The target is a STAS domain-containing protein from Cellulomonas; STAS domains are best known from bacterial anti-sigma factor antagonists and sulfate transporters. The binder is an antibody Fv, with heavy chain HC and light chain LC, each numbered sequentially from its first residue.

Target sequence: MDGVAQVWGPEDRVGTVRVLATAEAVEITLTGEVDAELGEELDAAARVVHEYGLPVRMDATDVTFMDSTGVRLIARCYANGPVTVTASPTVRFLLEILAMDDVLAAPQ

Starting binder: VH: QVQLVQSGAELKKPGASVKLSCKASGYTFDRYFISWVKQATGQGLEWIGEIISGLNFIYYNEKFKGRATLTADKSTSTAYMELRSLRSEDSAVYFCARRSKRFAFGIWGTGTTVTVSS VL: DIQMTQSPSSLSASVGDRVTITCKASDHIYGLLAWYQQKPGQAPRLLISGASNLETGVPSRFSGSGTGKDYTLTISSLQPEDFATYYCQQHDITPFTFGGGTKVEIK

Predicted structure:
Amino acid sequence: MDGVAQVWGPEDRVGTVRVLATAEAVEITLTGEVDAELGEELDAAARVVHEYGLPVRMDATDVTFMDSTGVRLIARCYANGPVTVTASPTVRFLLEILAMDDVLAAPQ
Amino acid sequence: QVQLVQSGAELKKPGASVKLSCKASGYTFDRYFISWVKQATGQGLEWIGEIISGLNFIYYNEKFKGRATLTADKSTSTAYMELRSLRSEDSAVYFCARRSKRFAFGIWGTGTTVTVSS
Amino acid sequence: DIQMTQSPSSLSASVGDRVTITCKASDHIYGLLAWYQQKPGQAPRLLISGASNLETGVPSRFSGSGTGKDYTLTISSLQPEDFATYYCQQHDITPFTFGGGTKVEIK
């Protein structure tokens, strides 16, 4: 069993952030609407990534909306280490338009 | 050979406006932010704002909001910054710069000197 | 806004010296820190992004390090062409902000 750090969104929000640090990677799960309402949770996730310095696997397959606050989390993860994003269509489109599509996982 | 070529020096009176241009070449213009940065003579660097025409995103430093207007013309691959109600403290060199994948400013324009004097 | 405090404001060193410039952010910037070199009459030149990633074409005597709020640019063996002003810049959150600069003079 590896070290664990978790960040949660409020239960009454339409979006969530979950973080799990393993021995090999930091795993981040995003769901729903990822915007400024999740700002503190997204910042906490970024701190976990920075502290552990491990590759990031991001599951954004259930994200229905993302604005610049979500993109900033991805940029923070990408700046100093490998990151792979499995994206919903909405997130994929945003990342492709912003020339960040190199973080996208291979299509399945 | 990614390049950002800026318009020539401007001499203006207080109260006037200036519109600076930054012509990009060597890359897909609408996929990258173009930032504008001010440097007064002998002073540090100050970020004004940025624009990406592919997403119609425009962000301003609050200090310049209301006086600066950023626009872009995809058909000519040119970014513009208009600064209104000029004052003497607006005298500076103004740079455009493109953000890289890691969001640093990897490509800088040649700079445009703006002089505001009565 | 994130304030960037850069030190020293100026320094003099001899060719071959090891030079260290520091930059402190007022808040955590997650390693999103760049270093630029600027010579008189020129645009800034990117040296390092993401705290430690050396830009293509930049000599290996330049290196960067740091985490959280505290960052360092090191020139391992100062050369005559390194006479310039150096700026740090956080590229994490708008407005993007620069340090006040460090003027490096060669004795």
């Amino acid at each position: 069993m590896d070290g664990v750090a978790q960040v949660w969104g409020p239960e009454d929000r339409v979006g969530t952030v979950r973080v799990l640090a393993t021995a090999e990677a930091v795993e981040i799960t995003l769901t729903g609407e990822v915007d400024a309402e999740l700002g503190e949770e997204l910042d906490a996730a970024a701190r976990v990534v920075h502290e552990y310095g491990l590759p990031v696997r991001m599951d954004a397959t259930d994200v229905t909306f993302m604005d610049s606050t979500g993109v900033r989390l991805i940029a923070r993860c990408y700046a100093n280490g490998p990151v792979t994003v499995t994206a919903s269509p909405t997130v994929r489109f945003l990342l492709e338009i912003l020339a960040m599509d190199d973080v996208l996982a291979a299509p399945q | 050979q990614v390049q950002l070529v800026q318009s020539g020096a401007e001499l203006k009176k207080p109260g006037a406006s200036v519109k600076l241009s930054c012509k990009a070449s060597g890359y897909t213009f609408d996929r990258y932010f173009i930032s504008w940065v001010k440097q007064a003579t002998g002073q540090g660097l100050e970020w004004i704002g940025e624009i990406i025409s592919g997403l119609n995103f425009i962000y301003y430093n609050e200090k310049f909001k209301g006086r600066a207007t950023l626009t872009a013309d995809k058909s000519t691959s040119t970014a513009y910054m208009e600064l209104r109600s000029l004052r003497s403290e607006d005298s500076a060199v103004y740079f455009c710069a493109r953000r890289s994948k890691r969001f640093a400013f990897g490509i800088w324009g040649t700079g445009t000197t703006v002089t505001v004097s009565s | 806004d994130i304030q960037m405090t850069q030190s020293p404001s100026s320094l003099s060193a001899s060719v071959g010296d090891r030079v260290t410039i520091t930059c402190k952010a007022s808040d955590h910037i997650y390693g999103l820190l760049a270093w630029y070199q600027q010579k008189p009459g020129q645009a800034p030149r990117l040296l390092i992004s993401g705290a430690s990633n050396l830009e293509t074409g930049v000599p290996s005597r330049f290196s960067g390090s740091g985490t959280g709020k505290d960052y360092t640019l090191t020139i391992s063996s100062l050369q005559p062409e390194d006479f310039a002003t150096y700026y740090c810049q956080q590229h994490d959150i708008t407005p993007f902000t620069f340090g006040g600069g460090t003027k490096v003079e060669i004795k």

The site is mostly helical. It mixes nonpolar residues such as Ala79, Leu98 and Met100 with charged ones: Arg72 and Arg76 on one side, Asp101 and Asp102 on another. The structures and every ranking here come from computation, and no binding has been measured. The starting binder has no reliably modelled pose, so its contacts are unknown.

## Step 1: HC Phe33Ile

What happens when HC Phe33, in CDR-H1, becomes isoleucine? The mutation ranks better, and the mutant becomes the reference. HC Ile33 makes a light contact with target Leu98. A compact aliphatic side chain plausibly suits a leucine neighbour, but without a trustworthy earlier pose, the contacts cannot show what improves.

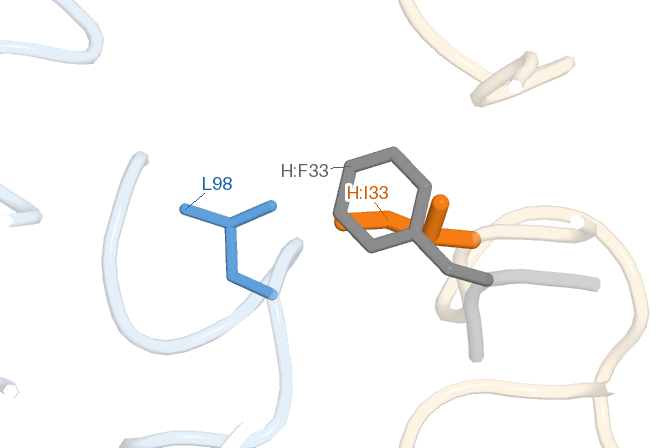
HC Phe33Ile near target Leu98, with the old side chain in gray, the new one in orange and the target's residue in blue. Dashes in these pictures mark polar contacts in a single prediction; some don't hold up in repeat predictions, and the text doesn't count them.

## Step 2: HC Phe57Arg/LC Gly50Val

How does the reference respond to arginine at HC 57 in CDR-H2, together with valine at LC 50 in CDR-L2? The pair ranks higher and is carried forward. HC Phe57 has no steady target contact, whereas HC Arg57 lightly meets Phe65, Met66 and Asp67. LC Gly50 only grazes Ala79; LC Val50 sits firmly against it, probably because valine offers a nonpolar side chain where glycine has none. Elsewhere, HC Lys101 gains contact with Ala99 and LC Thr67 loses His50. The two mutations arrive together, so neither can claim the gain.

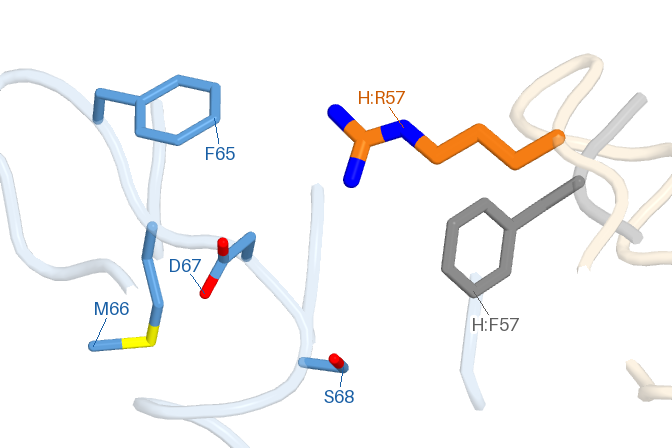
HC Phe57Arg, with target residues Phe65, Met66, Asp67 and Ser68.

## Step 3: HC Arg102Leu/LC Gly31Asn

Can HC Arg102, in CDR-H3, give way to leucine while LC Gly31, in CDR-L1, becomes asparagine? The predicted effect is positive, and the double mutant is the new reference. HC Arg102 hydrogen-bonds to target Tyr78 and lies against it. HC Leu102 gives up the hydrogen bond but touches both Ala75 and Tyr78, a nonpolar setting that may suit leucine. LC Asn31 adds a faint contact with Ala79, while HC Lys101 loses Ala99. The separate contributions remain unknown.

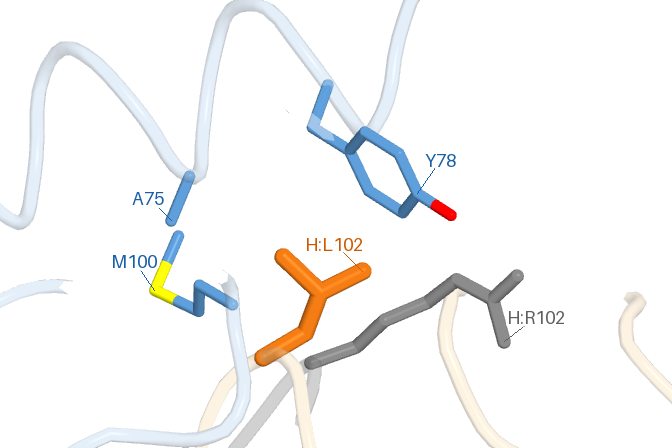
HC Arg102Leu, with target residues Ala75, Tyr78 and Met100.

## Step 4: LC Tyr30Trp/LC Asp92Trp

What if two light-chain residues, Tyr30 in CDR-L1 and Asp92 in CDR-L3, both become tryptophan? The pair ranks far worse, so the reference stays. In the reference, LC Tyr30 lies against target Ala46 and Arg76, and LC Asp92 forms a salt bridge with Arg76. Tryptophan is uncharged and cannot replace that salt bridge, which may be part of the loss. The mutant has no dependable pose, so the contacts cannot divide the blame.

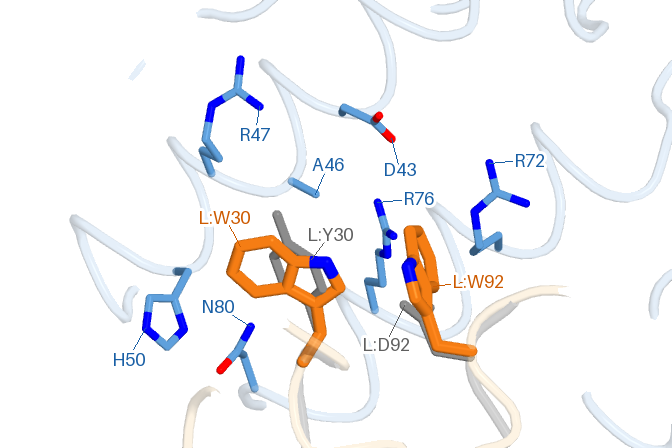
LC Tyr30Trp and LC Asp92Trp, laid onto the earlier design's pose, with target residues including Ala46, Arg72 and Arg76.

## Step 5: HC Lys101Ser/LC Tyr30Ile

Do serine at HC 101, in CDR-H3, and isoleucine at LC 30 work any better? No: together they are predicted to impair binding severely, and the reference is kept. HC Lys101 contacts Tyr78 and pairs its charge with Asp102, while LC Tyr30 covers Ala46 and Arg76. Serine lacks the charge and isoleucine lacks the aromatic ring, but which loss matters is unclear, as the mutant again yields no dependable pose.

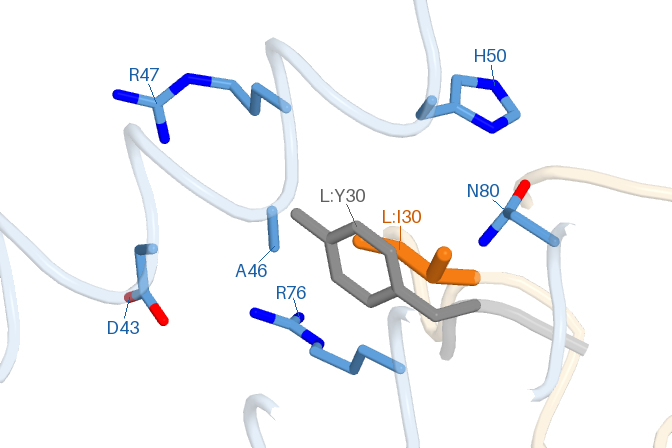
LC Tyr30Ile, with target residues including Ala46, Arg47 and Arg76.

## Step 6: HC Gly54Ala

Does a single added methyl group at HC 54, in CDR-H2, make a difference? Almost none: the mutation ranks level with the reference, which stays unchanged. HC Gly54 lightly touches Phe93 and Ile97; HC Ala54 has a fuller contact with Ile97 but no longer registers Phe93. The small size of the change probably explains the flat result.

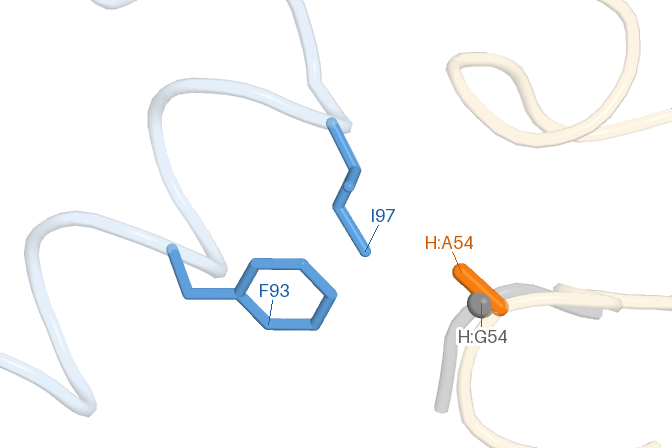
HC Gly54Ala beside target residues Phe93 and Ile97.

## Step 7: LC His91Thr/LC Ile93Asp

What do threonine at LC 91 and aspartate at LC 93, both in CDR-L3, do to the ranking? They raise it, and the pair enters the reference. Position 91 has no steady target contact before or after. At position 93, isoleucine rests against Arg72, while aspartate forms a salt bridge with it. Opposite charges make this a natural candidate for the gain, though the pair is never split. LC Asn31 also gains a side-chain hydrogen bond to the backbone of Ala79.

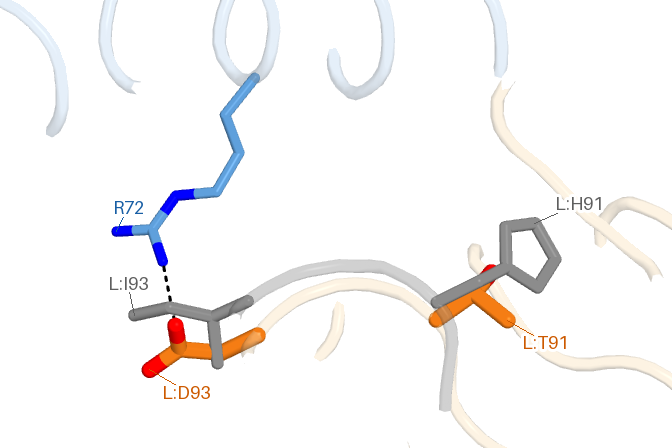
LC Ile93Asp and LC His91Thr, with target Arg72.

## Step 8: LC Leu32Tyr

Would a larger, aromatic side chain serve at LC 32, in CDR-L1? This mutation ranks far worse, and the reference holds. LC Leu32 nestles against Ala75, Arg76 and Ala79. LC Tyr32 keeps both alanines and even adds a side-chain hydrogen bond to the backbone of Ala75, yet loses Arg76. Other contacts vanish too: HC Arg31's salt bridge with Asp101, HC Tyr32's contact with Ala99 and LC Asn31's hydrogen bond to Ala79. Tyrosine's extra bulk may disturb the wider fit.

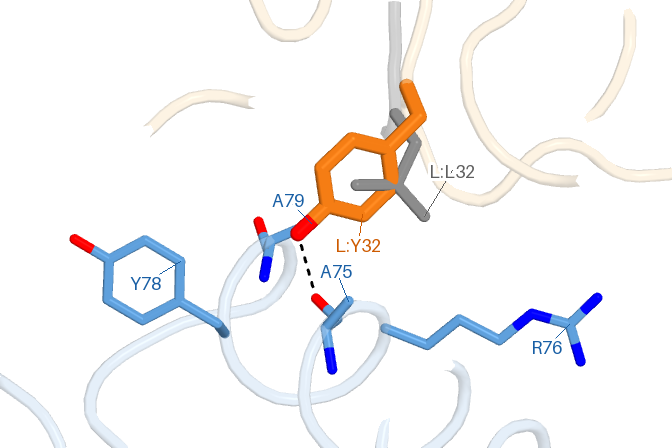
LC Leu32Tyr, with target residues Ala75, Arg76, Tyr78 and Ala79.

## Step 9: HC Arg57Asn/LC Tyr30Ile

Isoleucine returns at LC 30, now beside asparagine at HC 57; how does this pair fare? It too ranks far worse, leaving the reference in place. HC Arg57's light contacts with Met66, Asp67, Ser68 and Leu94 disappear. LC Ile30 still reaches Ala46, His50 and Arg76 but loses Arg47. Further losses are HC Phe103 with Met100, LC Leu32 with Ala75, and LC Asn31's hydrogen bond to Ala79. LC Tyr30Ile has now appeared in two poor pairs with different partners, which casts suspicion on it without proving its role.

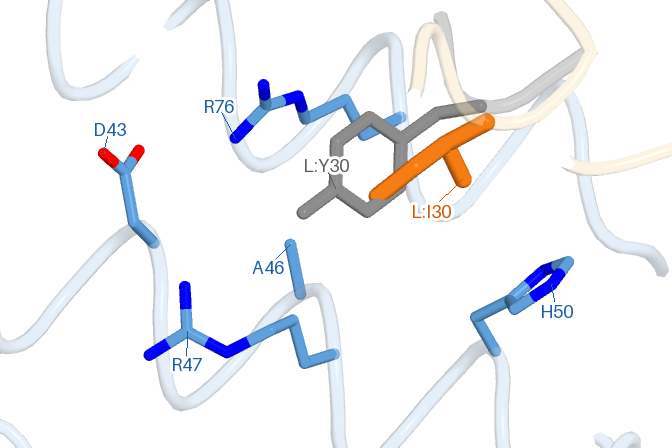
LC Tyr30Ile, with target residues Asp43, Ala46, Arg47, His50 and Arg76.

## Step 10: HC Tyr32His/LC Val50Gly

Can HC Tyr32, in CDR-H1, become histidine while LC Val50 reverts to glycine? The pair is predicted to make little difference, and the reference remains. HC Tyr32 rests against Ala99, whereas HC His32 only skims Ile97. LC Gly50, having no side chain, loses Ala79. HC Leu102 picks up Ala79 instead, which may offset some of the loss.

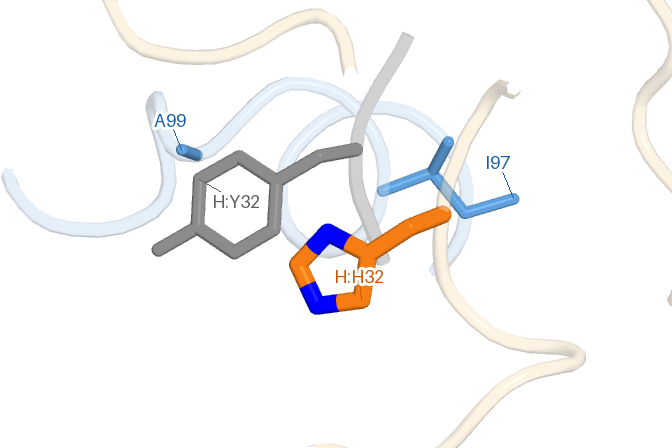
HC Tyr32His, with target residues Ile97 and Ala99.

## Step 11: HC Arg57Phe/HC Lys101Pro

What follows when phenylalanine returns at HC 57 and proline replaces HC Lys101? The pair ranks higher and becomes the reference. HC Phe57 has no steady contact, so Arg57's light touches are lost. HC Lys101 gives up its salt bridge with Asp102, but HC Pro101 settles against Val71, Leu98 and Met100, where its nonpolar ring plausibly fits. HC Tyr32 gains a backbone-to-backbone hydrogen bond with Ile97, HC Ser100 gains Ala99 and LC Val50 gains Tyr78. In exchange, HC Phe103 loses Ala75 and Met100. Credit stays with the pair.

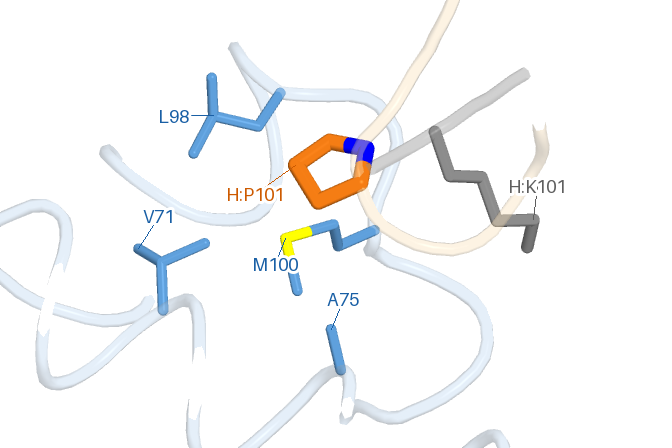
HC Lys101Pro, with the old binder laid onto the new pose, beside target residues Val71, Ala75, Leu98 and Met100.

## Step 12: HC Leu102Met

Is methionine a fair substitute for HC Leu102? It ranks about equal, so the reference does not change. Both side chains contact Tyr78, Met100 and Val103. Both are also nonpolar and similar in size, which likely explains the tie.

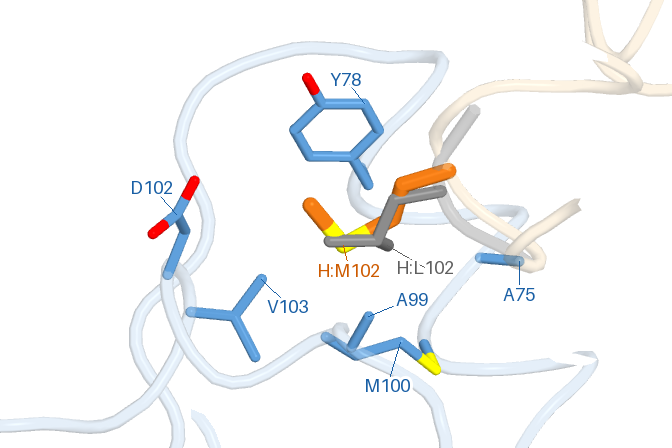
HC Leu102Met, with target residues including Tyr78, Met100 and Val103.

## Step 13: HC Tyr32Met/LC Asp92Gln

How well does the reference tolerate methionine at HC 32 and glutamine at LC 92? Badly: the predicted effect is strongly negative, and the pair is dropped. In the reference, HC Tyr32 contacts Ala99 and shares a backbone hydrogen bond with Ile97. LC Asp92 forms salt bridges with Arg72 and Arg76, and its backbone hydrogen-bonds to Arg72. Glutamine is close to aspartate in character but uncharged, so the salt bridges cannot survive; that is a likely contributor. With no dependable mutant pose, HC Tyr32Met cannot be cleared.

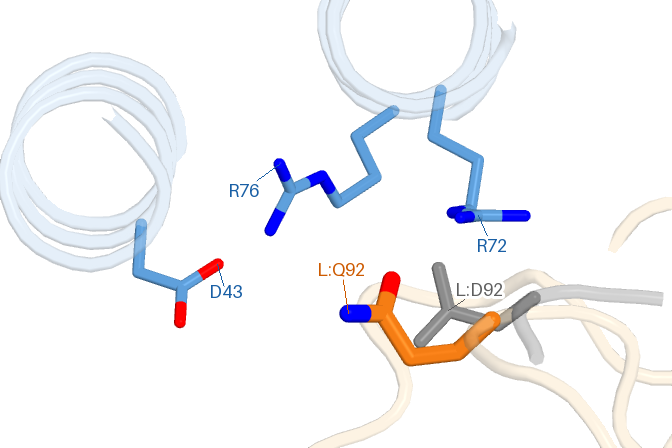
LC Asp92Gln, with target residues Asp43, Arg72 and Arg76.

## Step 14: LC Asn31Tyr/LC Leu32Val

What does a bulkier residue at LC 31 do alongside a smaller one at LC 32? The combination ranks far worse, and the reference stands. LC Tyr31 touches His50, Ala79 and Asn80 but lacks Asn31's hydrogen bond to the Ala79 backbone. LC Val32 keeps Arg76 and loses Ala75 and Ala79, perhaps because valine is shorter than leucine. The two effects cannot be separated.

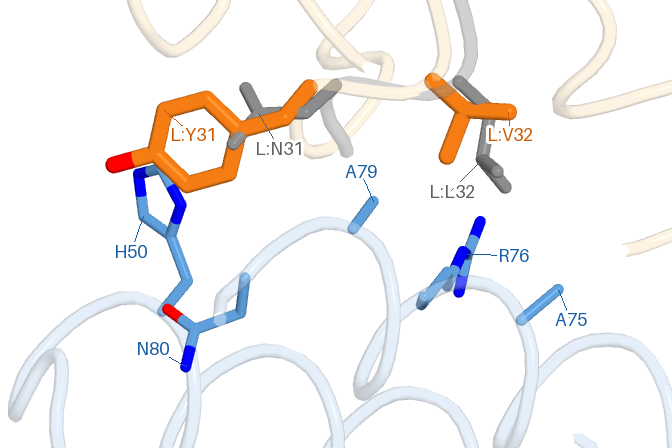
LC Asn31Tyr and LC Leu32Val, with target residues His50, Ala75, Arg76, Ala79 and Asn80.

## Step 15: LC Val50Gly/LC Thr94Pro

Does removing the LC 50 side chain matter now, with proline placed at LC 94 in CDR-L3? Hardly: the pair ranks about the same, and the reference is retained. LC Val50 contacts Tyr78 and Ala79, while LC Gly50 just grazes Ala79. Position 94 has no steady contact either way. The valine's contacts therefore seem to add little here, unless proline masks a loss.

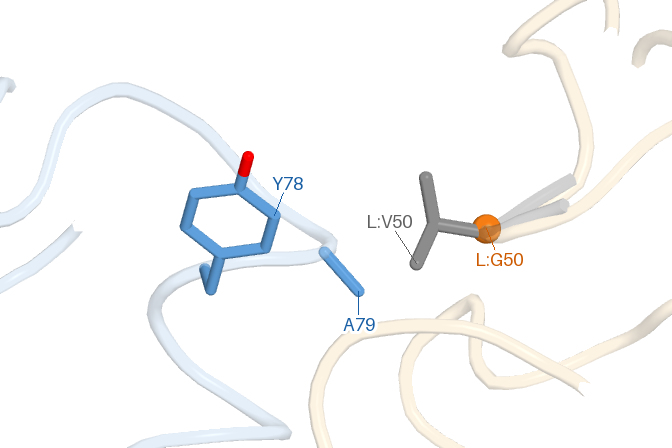
LC Val50Gly, with target residues Tyr78 and Ala79.

## Step 16: HC Tyr59Asn/LC Val50Asn

And if asparagine goes in at both HC 59, in CDR-H2, and LC 50? The ranking is again essentially unchanged, so the reference stays. HC Tyr59 makes only a light contact with Ser68, which HC Asn59 loses. LC Asn50 keeps Ala79 but not Tyr78. Both sites appear peripheral, which would fit the small effect.

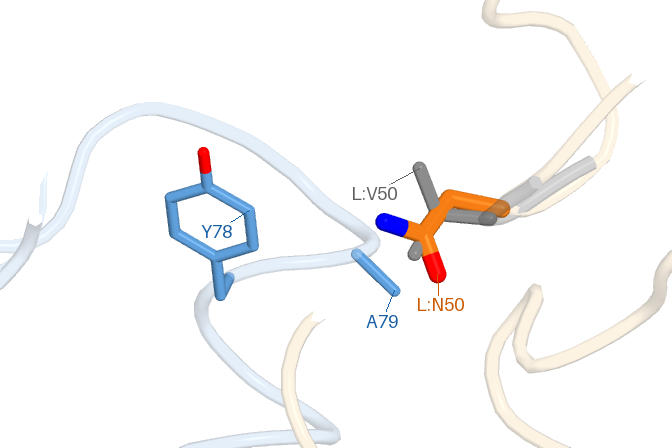
LC Val50Asn, with target residues Tyr78 and Ala79.

## What this target wants from a binder

The overall best is the reference set in step 11, which ranks far above the starting binder and has a confidently modelled interface.

Final binder: VH: QVQLVQSGAELKKPGASVKLSCKASGYTFDRYIISWVKQATGQGLEWIGEIISGLNFIYYNEKFKGRATLTADKSTSTAYMELRSLRSEDSAVYFCARRSPLFAFGIWGTGTTVTVSS VL: DIQMTQSPSSLSASVGDRVTITCKASDHIYNLLAWYQQKPGQAPRLLISVASNLETGVPSRFSGSGTGKDYTLTISSLQPEDFATYYCQQTDDTPFTFGGGTKVEIK

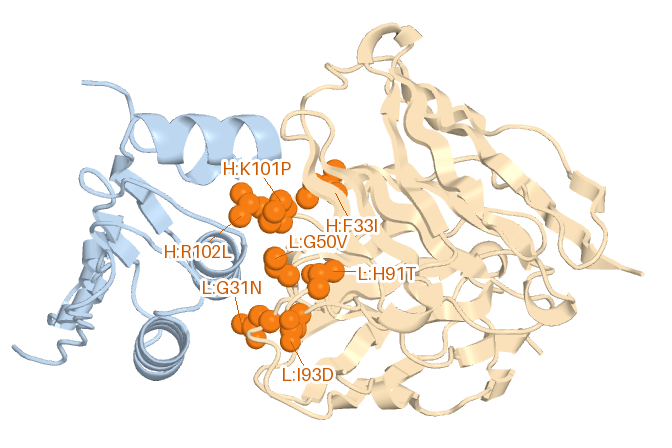
The whole final complex, with the target in pale blue, the binder in pale orange and the side chains that differ from the start as orange spheres.

The predictions favor a light chain that offers negative charge to Arg72 and Arg76. LC Asp92 and LC Asp93 do this, and both replacements tried at 92 remove the charge and rank far worse, though always with a partner mutation. LC 32 favors leucine: tyrosine alone ranks far worse, and valine does so within a pair. Keeping LC Tyr30 and LC Asn31 is also prudent, although no mutation at either is tested alone.

From the heavy chain, the predictions favor nonpolar side chains against the target's Val71, Tyr78, Leu98, Met100 and Val103. HC Ile33, Pro101 and Leu102 fill that role, and methionine serves equally at 102. HC Arg31 adds a salt bridge with Asp101. HC Tyr32 is less clear, since histidine is tolerated in one pair and methionine appears in a poor one.

LC 50 is forgiving, as glycine and asparagine both rank level with valine in pairs. What to avoid, on these predictions, is removing charge at LC 92 or changing the size of the side chain at LC 32.